The target is a GrpB protein from Fusobacteriaceae, or possibly one domain of it. Its site spans a group of strands, the neighbouring loops and a helical stretch near the C-terminus, mixing hydrophobic side chains with many lysines and arginines. The binder was an 86-residue miniprotein with three helices. All structures and binding effects described here were computed, and none was measured.

Target sequence: MKEMEADILVSYNPEWNQKFIEERKKLLNEIQEEGIRIEHIGSTSVVGMEAVPTIDMMIGLTEFDRGIKNVKRVLKDNGYREMINHLELSERCLFIKEDDSGTRIFTALVVKVNGRLWRKKLEKKRLLSTSEEARKNYADFKRKNIEECGGNLDEYYRLKEEYFSKK

Starting binder: PSEEDIRIAEELLISILKEVAEIVFSEDDDEGFNLENEEKKMKKIKKLEKKAMKVIQKYLGDSEEGKKTRKESRKIFRAYMLFFLS

In silico complex, binder last:
């Protein structure tokens, strides 16, 4: 939104955990895959951390090839869309769910449970959860790069498109 | 633009987006979370976005296809960047 992505990082909100718990319960009830796990990842999973208020989830399959079709079906039925299917990334799928205004409210990264990416995401969460300095440094890194890549860039292109469309 | 220009632009853009995805979902780094490494990855992603915009301009220009492709590419890059930074 779309246009206000410049106010992307907000103070930690404990309601993020509740939103994750509710969405996890809903998805687990519908997916019904043996050994499936859903973890809260990203900055909204870290108490006390500034974050883009998108609830990032990681869905882990023990049998990726067998379970992925069902997971995709359930995610689509719950309003998610696959962001990048044409890239054919091995054993990784990213889904997003937006609200009516186009704001991303959930993401779901589908991977193999206990694979390298699964472990890397949880290690990042662990580090940020245990270090106030790491949280502060990472928030500063995010703020710098979001301003350069997200809000400002989108606004620049929006204005350019509007200008040429009026001719 | 010709149908050939459109086809070439799409092929090049898909290749660029594959490179972005490989950076975002990289598993080749055995070190744990590291801000220096994240900054290097962010720089690569920004460079790839510039490359994508040049491809669109070169093959599609300011045509309706160019405007549409530029808009969709911005959405995709934004989604990758925000997920990478999440």

Round 1 made the edit A79V in the binder's third helix, and it was predicted to be beneficial. Ala79 had rested against target Met83, with a backbone hydrogen bond to target Arg104. Valine lacked that bond, but kept Met83 and also reached target Ile96. Its branched side chain probably filled this hydrophobic patch more fully, and it was carried forward.

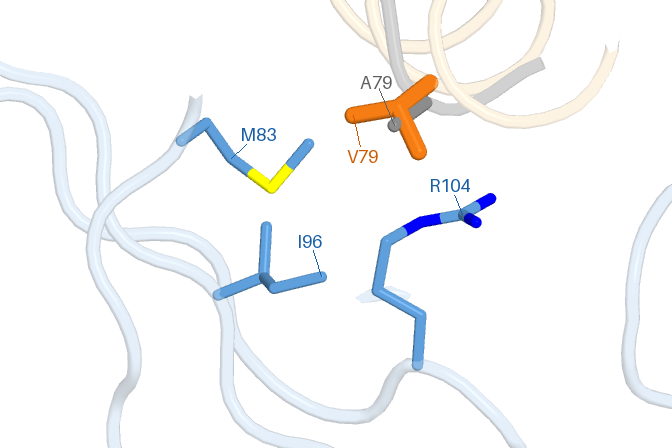
A79V is shown with target Met83, Ile96 and Arg104, with the old side chain gray, the new one orange and target residues blue. Only one of the repeated predictions is pictured each time, with dashes for its possible hydrogen bonds; the text goes by what most predictions agree on, which may be fewer bonds.

In round 2, D28K was predicted to be neutral. This position lies in the loop after the binder's first helix, and neither aspartate nor lysine made a lasting contact with the target, which may be why reversing the charge mattered little. Asp28 stayed.

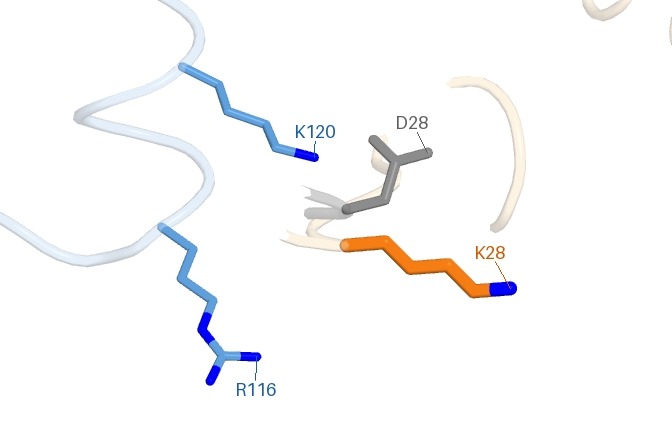
D28K is shown with target Arg116 and Lys120.

Round 3 combined G32P+F33L in the same loop, giving what was expected to be a stronger binder. Gly32 had only grazed target Glu123, whereas proline lay against Glu123, Lys124 and Leu127. Leu33 kept the phenylalanine's contacts with target Lys124, Leu127 and Tyr138 and added Leu128. Proline may have stiffened the loop while leucine fitted the helical surface better, but their contributions could not be separated. Both joined the best design so far.

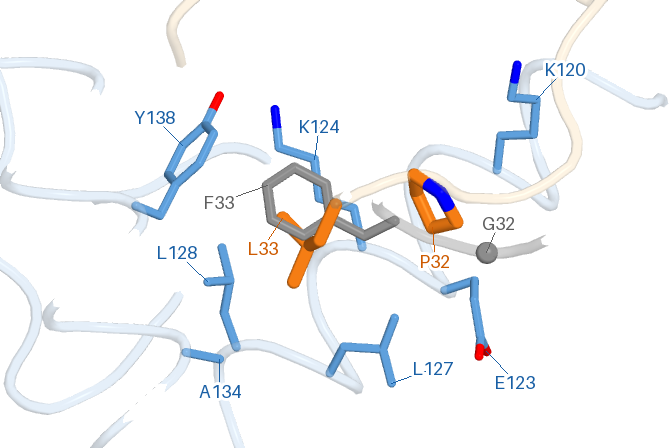
G32P+F33L is shown with target Lys120, Glu123, Lys124, Leu127, Leu128, Ala134 and Tyr138.

I76M, in round 4, was expected neither to help nor to hurt. In the third helix, Ile76 touched target Met83, and the longer methionine reached target Ile84 as well. Either hydrophobic side chain seemed adequate, and isoleucine was retained.

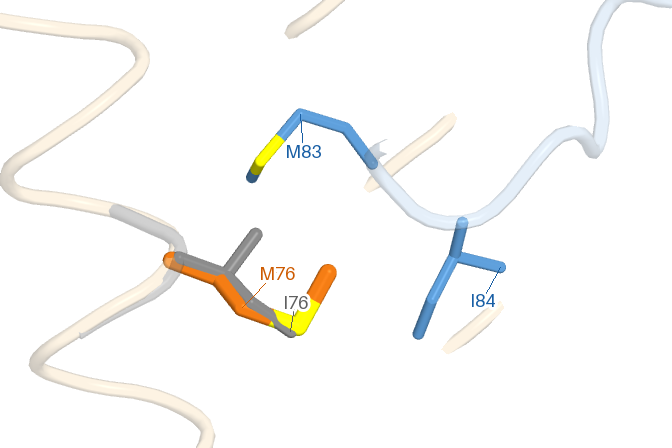
I76M is shown with target Met83 and Ile84.

Round 5 tried D28N, which was level with the best design so far by the score. Binder Asp28 now brushed target Arg116 and Lys120, and asparagine brushed only Lys120. Together with round 2, this suggested that charge at this position counted for little. The edit was dropped.

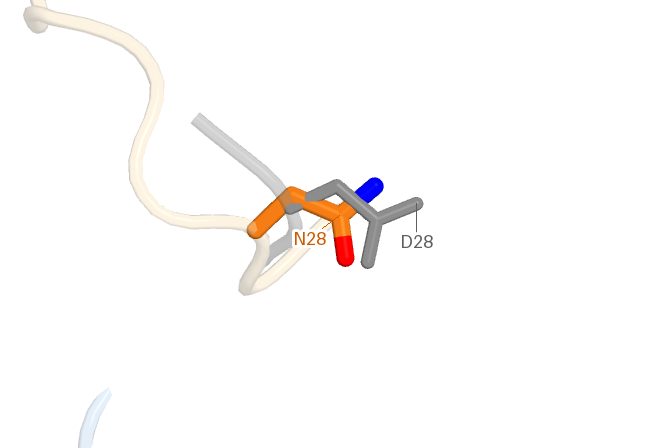
The D28N edit is shown in close-up.

Round 6 introduced F25L at the end of the first helix, and this was expected to help. Phe25 had contacted target Leu89, Arg92, Leu94, Leu109 and Leu117. Leucine lay against just Leu87 and Arg92, keeping the backbone hydrogen bond to Arg92. Nearby, binder Lys18 gained contact with target Ile84, and binder Glu22 formed a hydrogen bond to target His86. The smaller side chain may have let the helix settle against this target loop, so a broader set of contacts at one residue need not mean a better overall fit. Leu25 was kept.

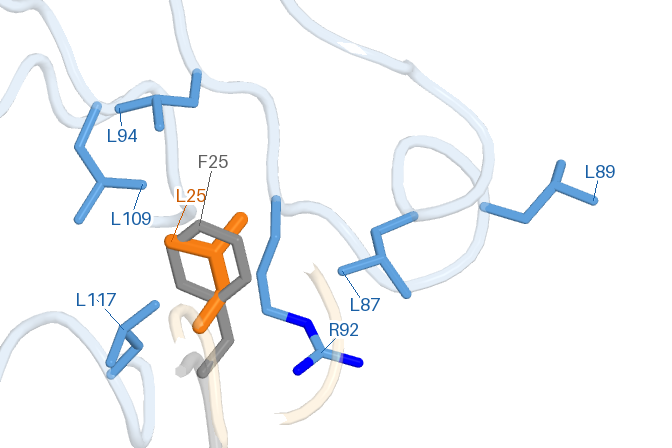
F25L is shown with target Leu87, Leu89, Arg92, Leu94, Leu109 and Leu117.

In round 7, Y80F was predicted to be deleterious. Tyr80, in the third helix, sat against target Met83 and Leu94 and hydrogen-bonded to the backbone of target Ile84. Phenylalanine touched Ile84 and Leu94 but had no hydroxyl for that bond, and the first helix also lost its hydrogen bonds to target His86. The hydroxyl probably helped position the binder on this loop, and tyrosine remained.

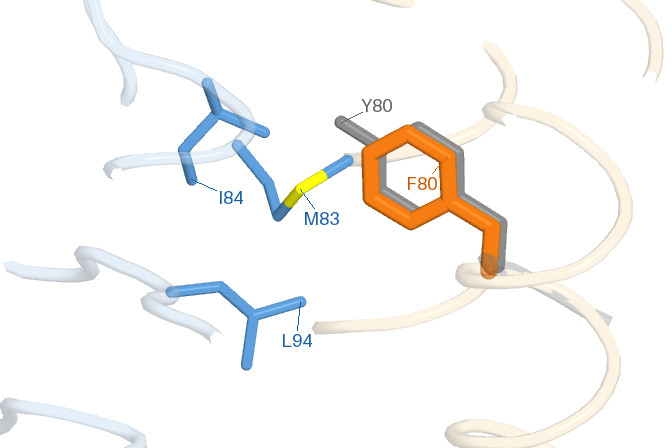
Y80F is shown with target Met83, Ile84 and Leu94.

The round 8 edit, D29N, left predicted binding about the same. In the binder's loop, the salt bridge from Asp29 to target Arg116 became a hydrogen bond from asparagine. A polar partner apparently sufficed, charged or not. The design kept Asp29.

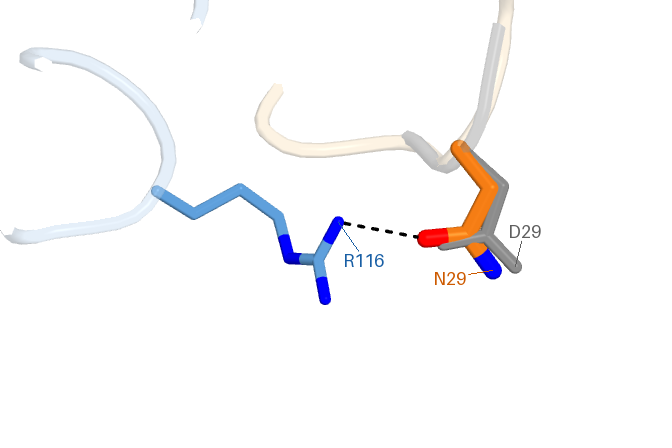
D29N is shown with target Arg116.

Round 9 tested E72Y in the third helix, and the result was inferior by the score. Neither residue had a persistent target contact, so direct interactions did not explain the outcome. Binder Lys18 and Glu22 lost their hydrogen bonds to target His86, hinting at an indirect effect. The edit was discarded.

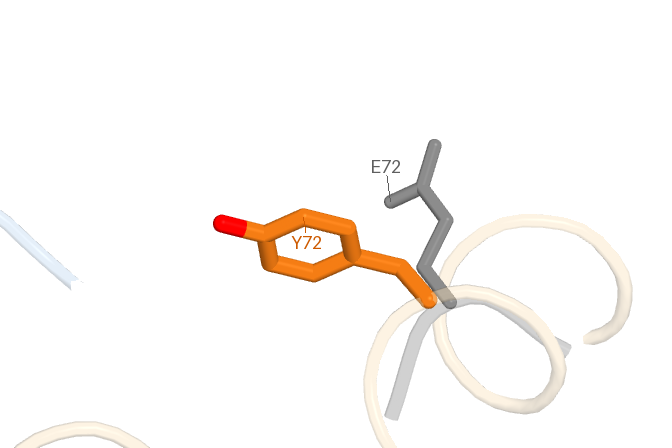
The E72Y edit is shown in close-up.

With F83D, round 10 produced what was expected to be a weaker binder. Phe83, near the end of the third helix, nestled among target Asp56, Leu94, Thr107, Leu109 and Lys121. Aspartate retained only the packing on Leu94 and put its negative charge close to Asp56. Lost hydrophobic burial and charge repulsion probably both contributed. Phe83 stayed.

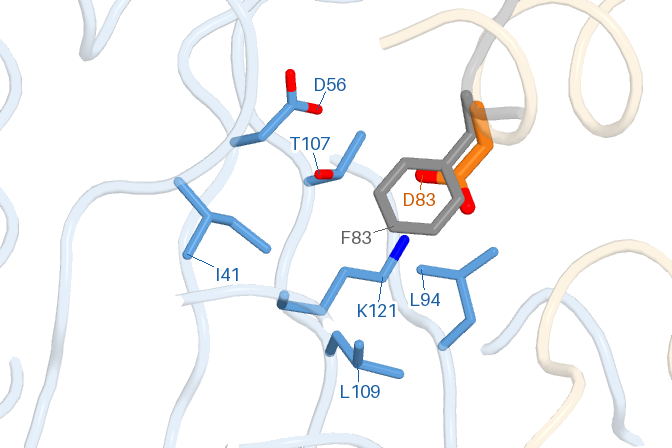
F83D is shown with target Ile41, Asp56, Leu94, Thr107, Leu109 and Lys121.

Round 11 paired L17W+L85D, which was expected to hurt. In the first helix, tryptophan lay against target Ile84, which Leu17 had scarcely reached. In the third, Asp85 preserved the leucine's contacts with target Tyr138, Phe141, Lys142 and Asn145 and added a hydrogen bond to Asn145. Burying a charge beside aromatic rings could have been costly, or the tryptophan could have displaced binder Lys18, which lost contact with Ile84. Neither edit was tested alone, and neither was kept.

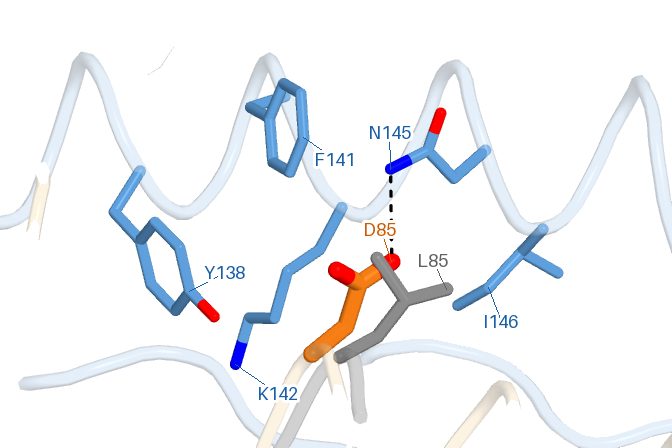
L85D is shown with target Tyr138, Phe141, Lys142, Asn145 and Ile146.

In round 12, the second-helix edit E39D was predicted to be neutral. Glu39 touched target Phe141, formed a salt bridge with Lys144 and hydrogen-bonded to Asn145, but also sat near the like-charged target Glu148. The shorter aspartate only skimmed Phe141. Relief of repulsion may have offset the lost bonds, or those bonds may have been worth little. Glu39 remained.

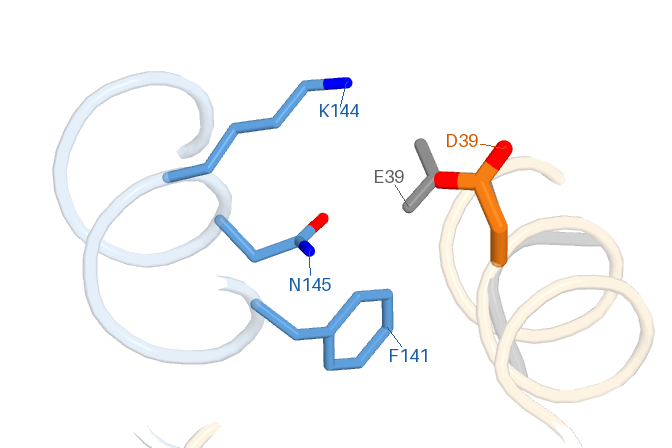
E39D is shown with target Phe141, Lys144 and Asn145.

L33D+L82E, in round 13, was predicted to be deleterious. Aspartate in the loop gave up all the packing that Leu33 had made with target Lys124, Leu127, Leu128 and Tyr138. In the third helix, Glu82 traded the leucine's contact with target Asp7 for a salt bridge with target Arg104. The binder also shifted on the target. Losing the loop's hydrophobic anchor was a plausible cause, though the paired edits left this uncertain. Both were discarded.

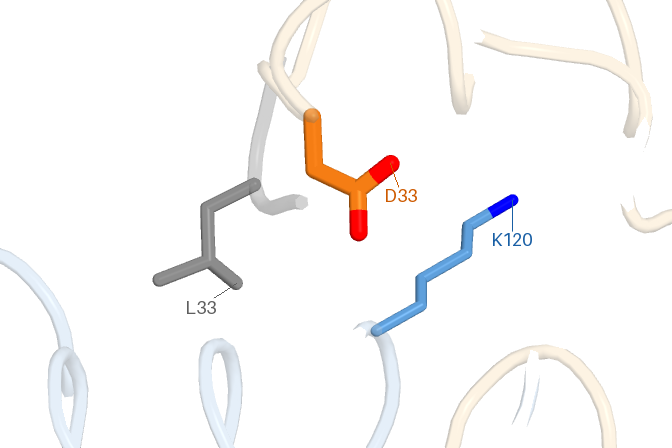
L33D is shown with target Lys120, with the old binder superimposed on the new pose.

Round 14 made K18F in the first helix, with no appreciable change expected in binding. Lys18 lay along target Ile84 and His86, with a backbone hydrogen bond to His86. Phenylalanine touched both and target Asn85, but lacked the bond. Either the ring compensated, or this bond, also lost in several poorer variants, was not decisive alone. Lysine was retained.

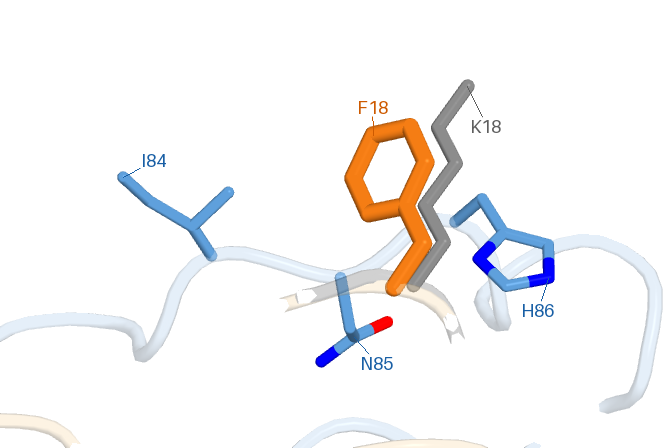
K18F is shown with target Ile84, Asn85 and His86.

Round 15 brought L35A+R78Y, and the design was far inferior by the score. Leu35, in the second helix, had rested on target Asn137, Tyr138 and Phe141, and alanine held none of them. In the third helix, Arg78 had formed a salt bridge with target Asp7 while lying near the like-charged target Arg104. Tyrosine hydrogen-bonded to Asp7 and touched target Cys149 and Leu153. The binder's pose moved as well. The lost leucine packing, the lost salt bridge or both could have been responsible, and neither edit was adopted.

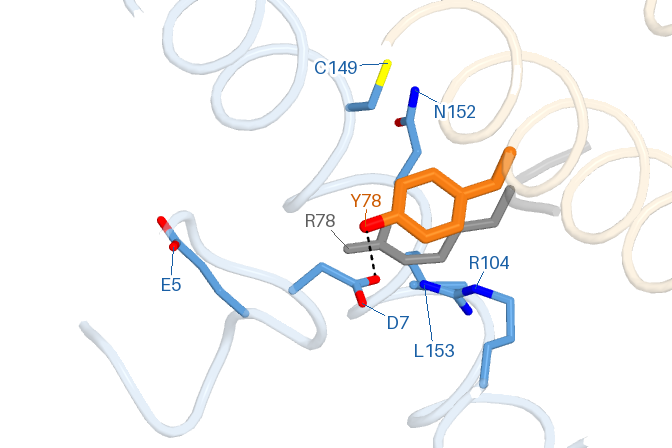
R78Y is shown with target Glu5, Asp7, Arg104, Cys149, Asn152 and Leu153.

In round 16, A21S was predicted to be neutral. Both small side chains in the first helix made only glancing contact with target Ile84, His86 and Leu87, and the hydroxyl apparently found no partner. Ala21 stayed.

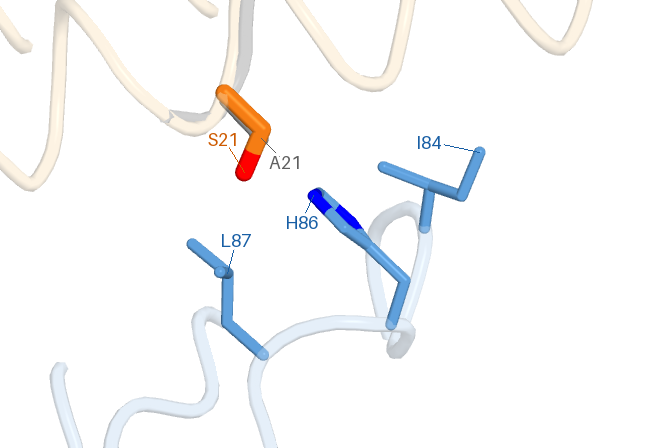
A21S is shown with target Ile84, His86 and Leu87.

The best design overall carried F25L+G32P+F33L+A79V. It was expected to be a much stronger binder than the start, and its interface was predicted with confidence.

Final binder: PSEEDIRIAEELLISILKEVAEIVLSEDDDEPLNLENEEKKMKKIKKLEKKAMKVIQKYLGDSEEGKKTRKESRKIFRVYMLFFLS

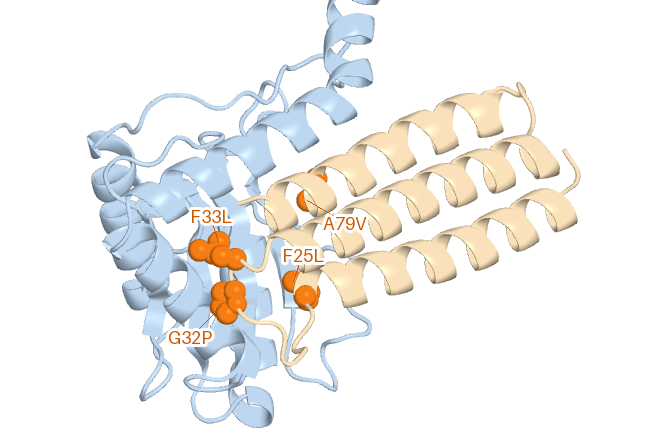
The whole final complex is shown with the target pale blue, the binder pale orange and the side chains that differ from the start as orange spheres.

The predictions favored a binder whose third helix covered the target's strands and adjoining loop with hydrophobic side chains: valine at 79 against target Met83 and Ile96, phenylalanine at 83 against target Leu94 and Leu109, and tyrosine at 80, with its hydroxyl available to the target backbone. At binder position 25, they preferred leucine to phenylalanine. Along the target's helices, they favored binder Pro32 with Leu33 and, on the evidence of paired edits only, keeping Leu35 and Leu85. Binder Ser86 hydrogen-bonded to target Ser43 and Asp56 in both the starting and final models, but was never varied.

Binder positions 18, 21, 28, 29, 39 and 76 tolerated the substitutions tried. The predictions argued against an acid at binder position 83, beside target Asp56, against removing the hydroxyl at 80, and against tyrosine at 72, despite its lack of direct contact. More tentatively, they disfavored charging or shortening the leucines that lay on the target's helices, even when the design gained a polar bond in return.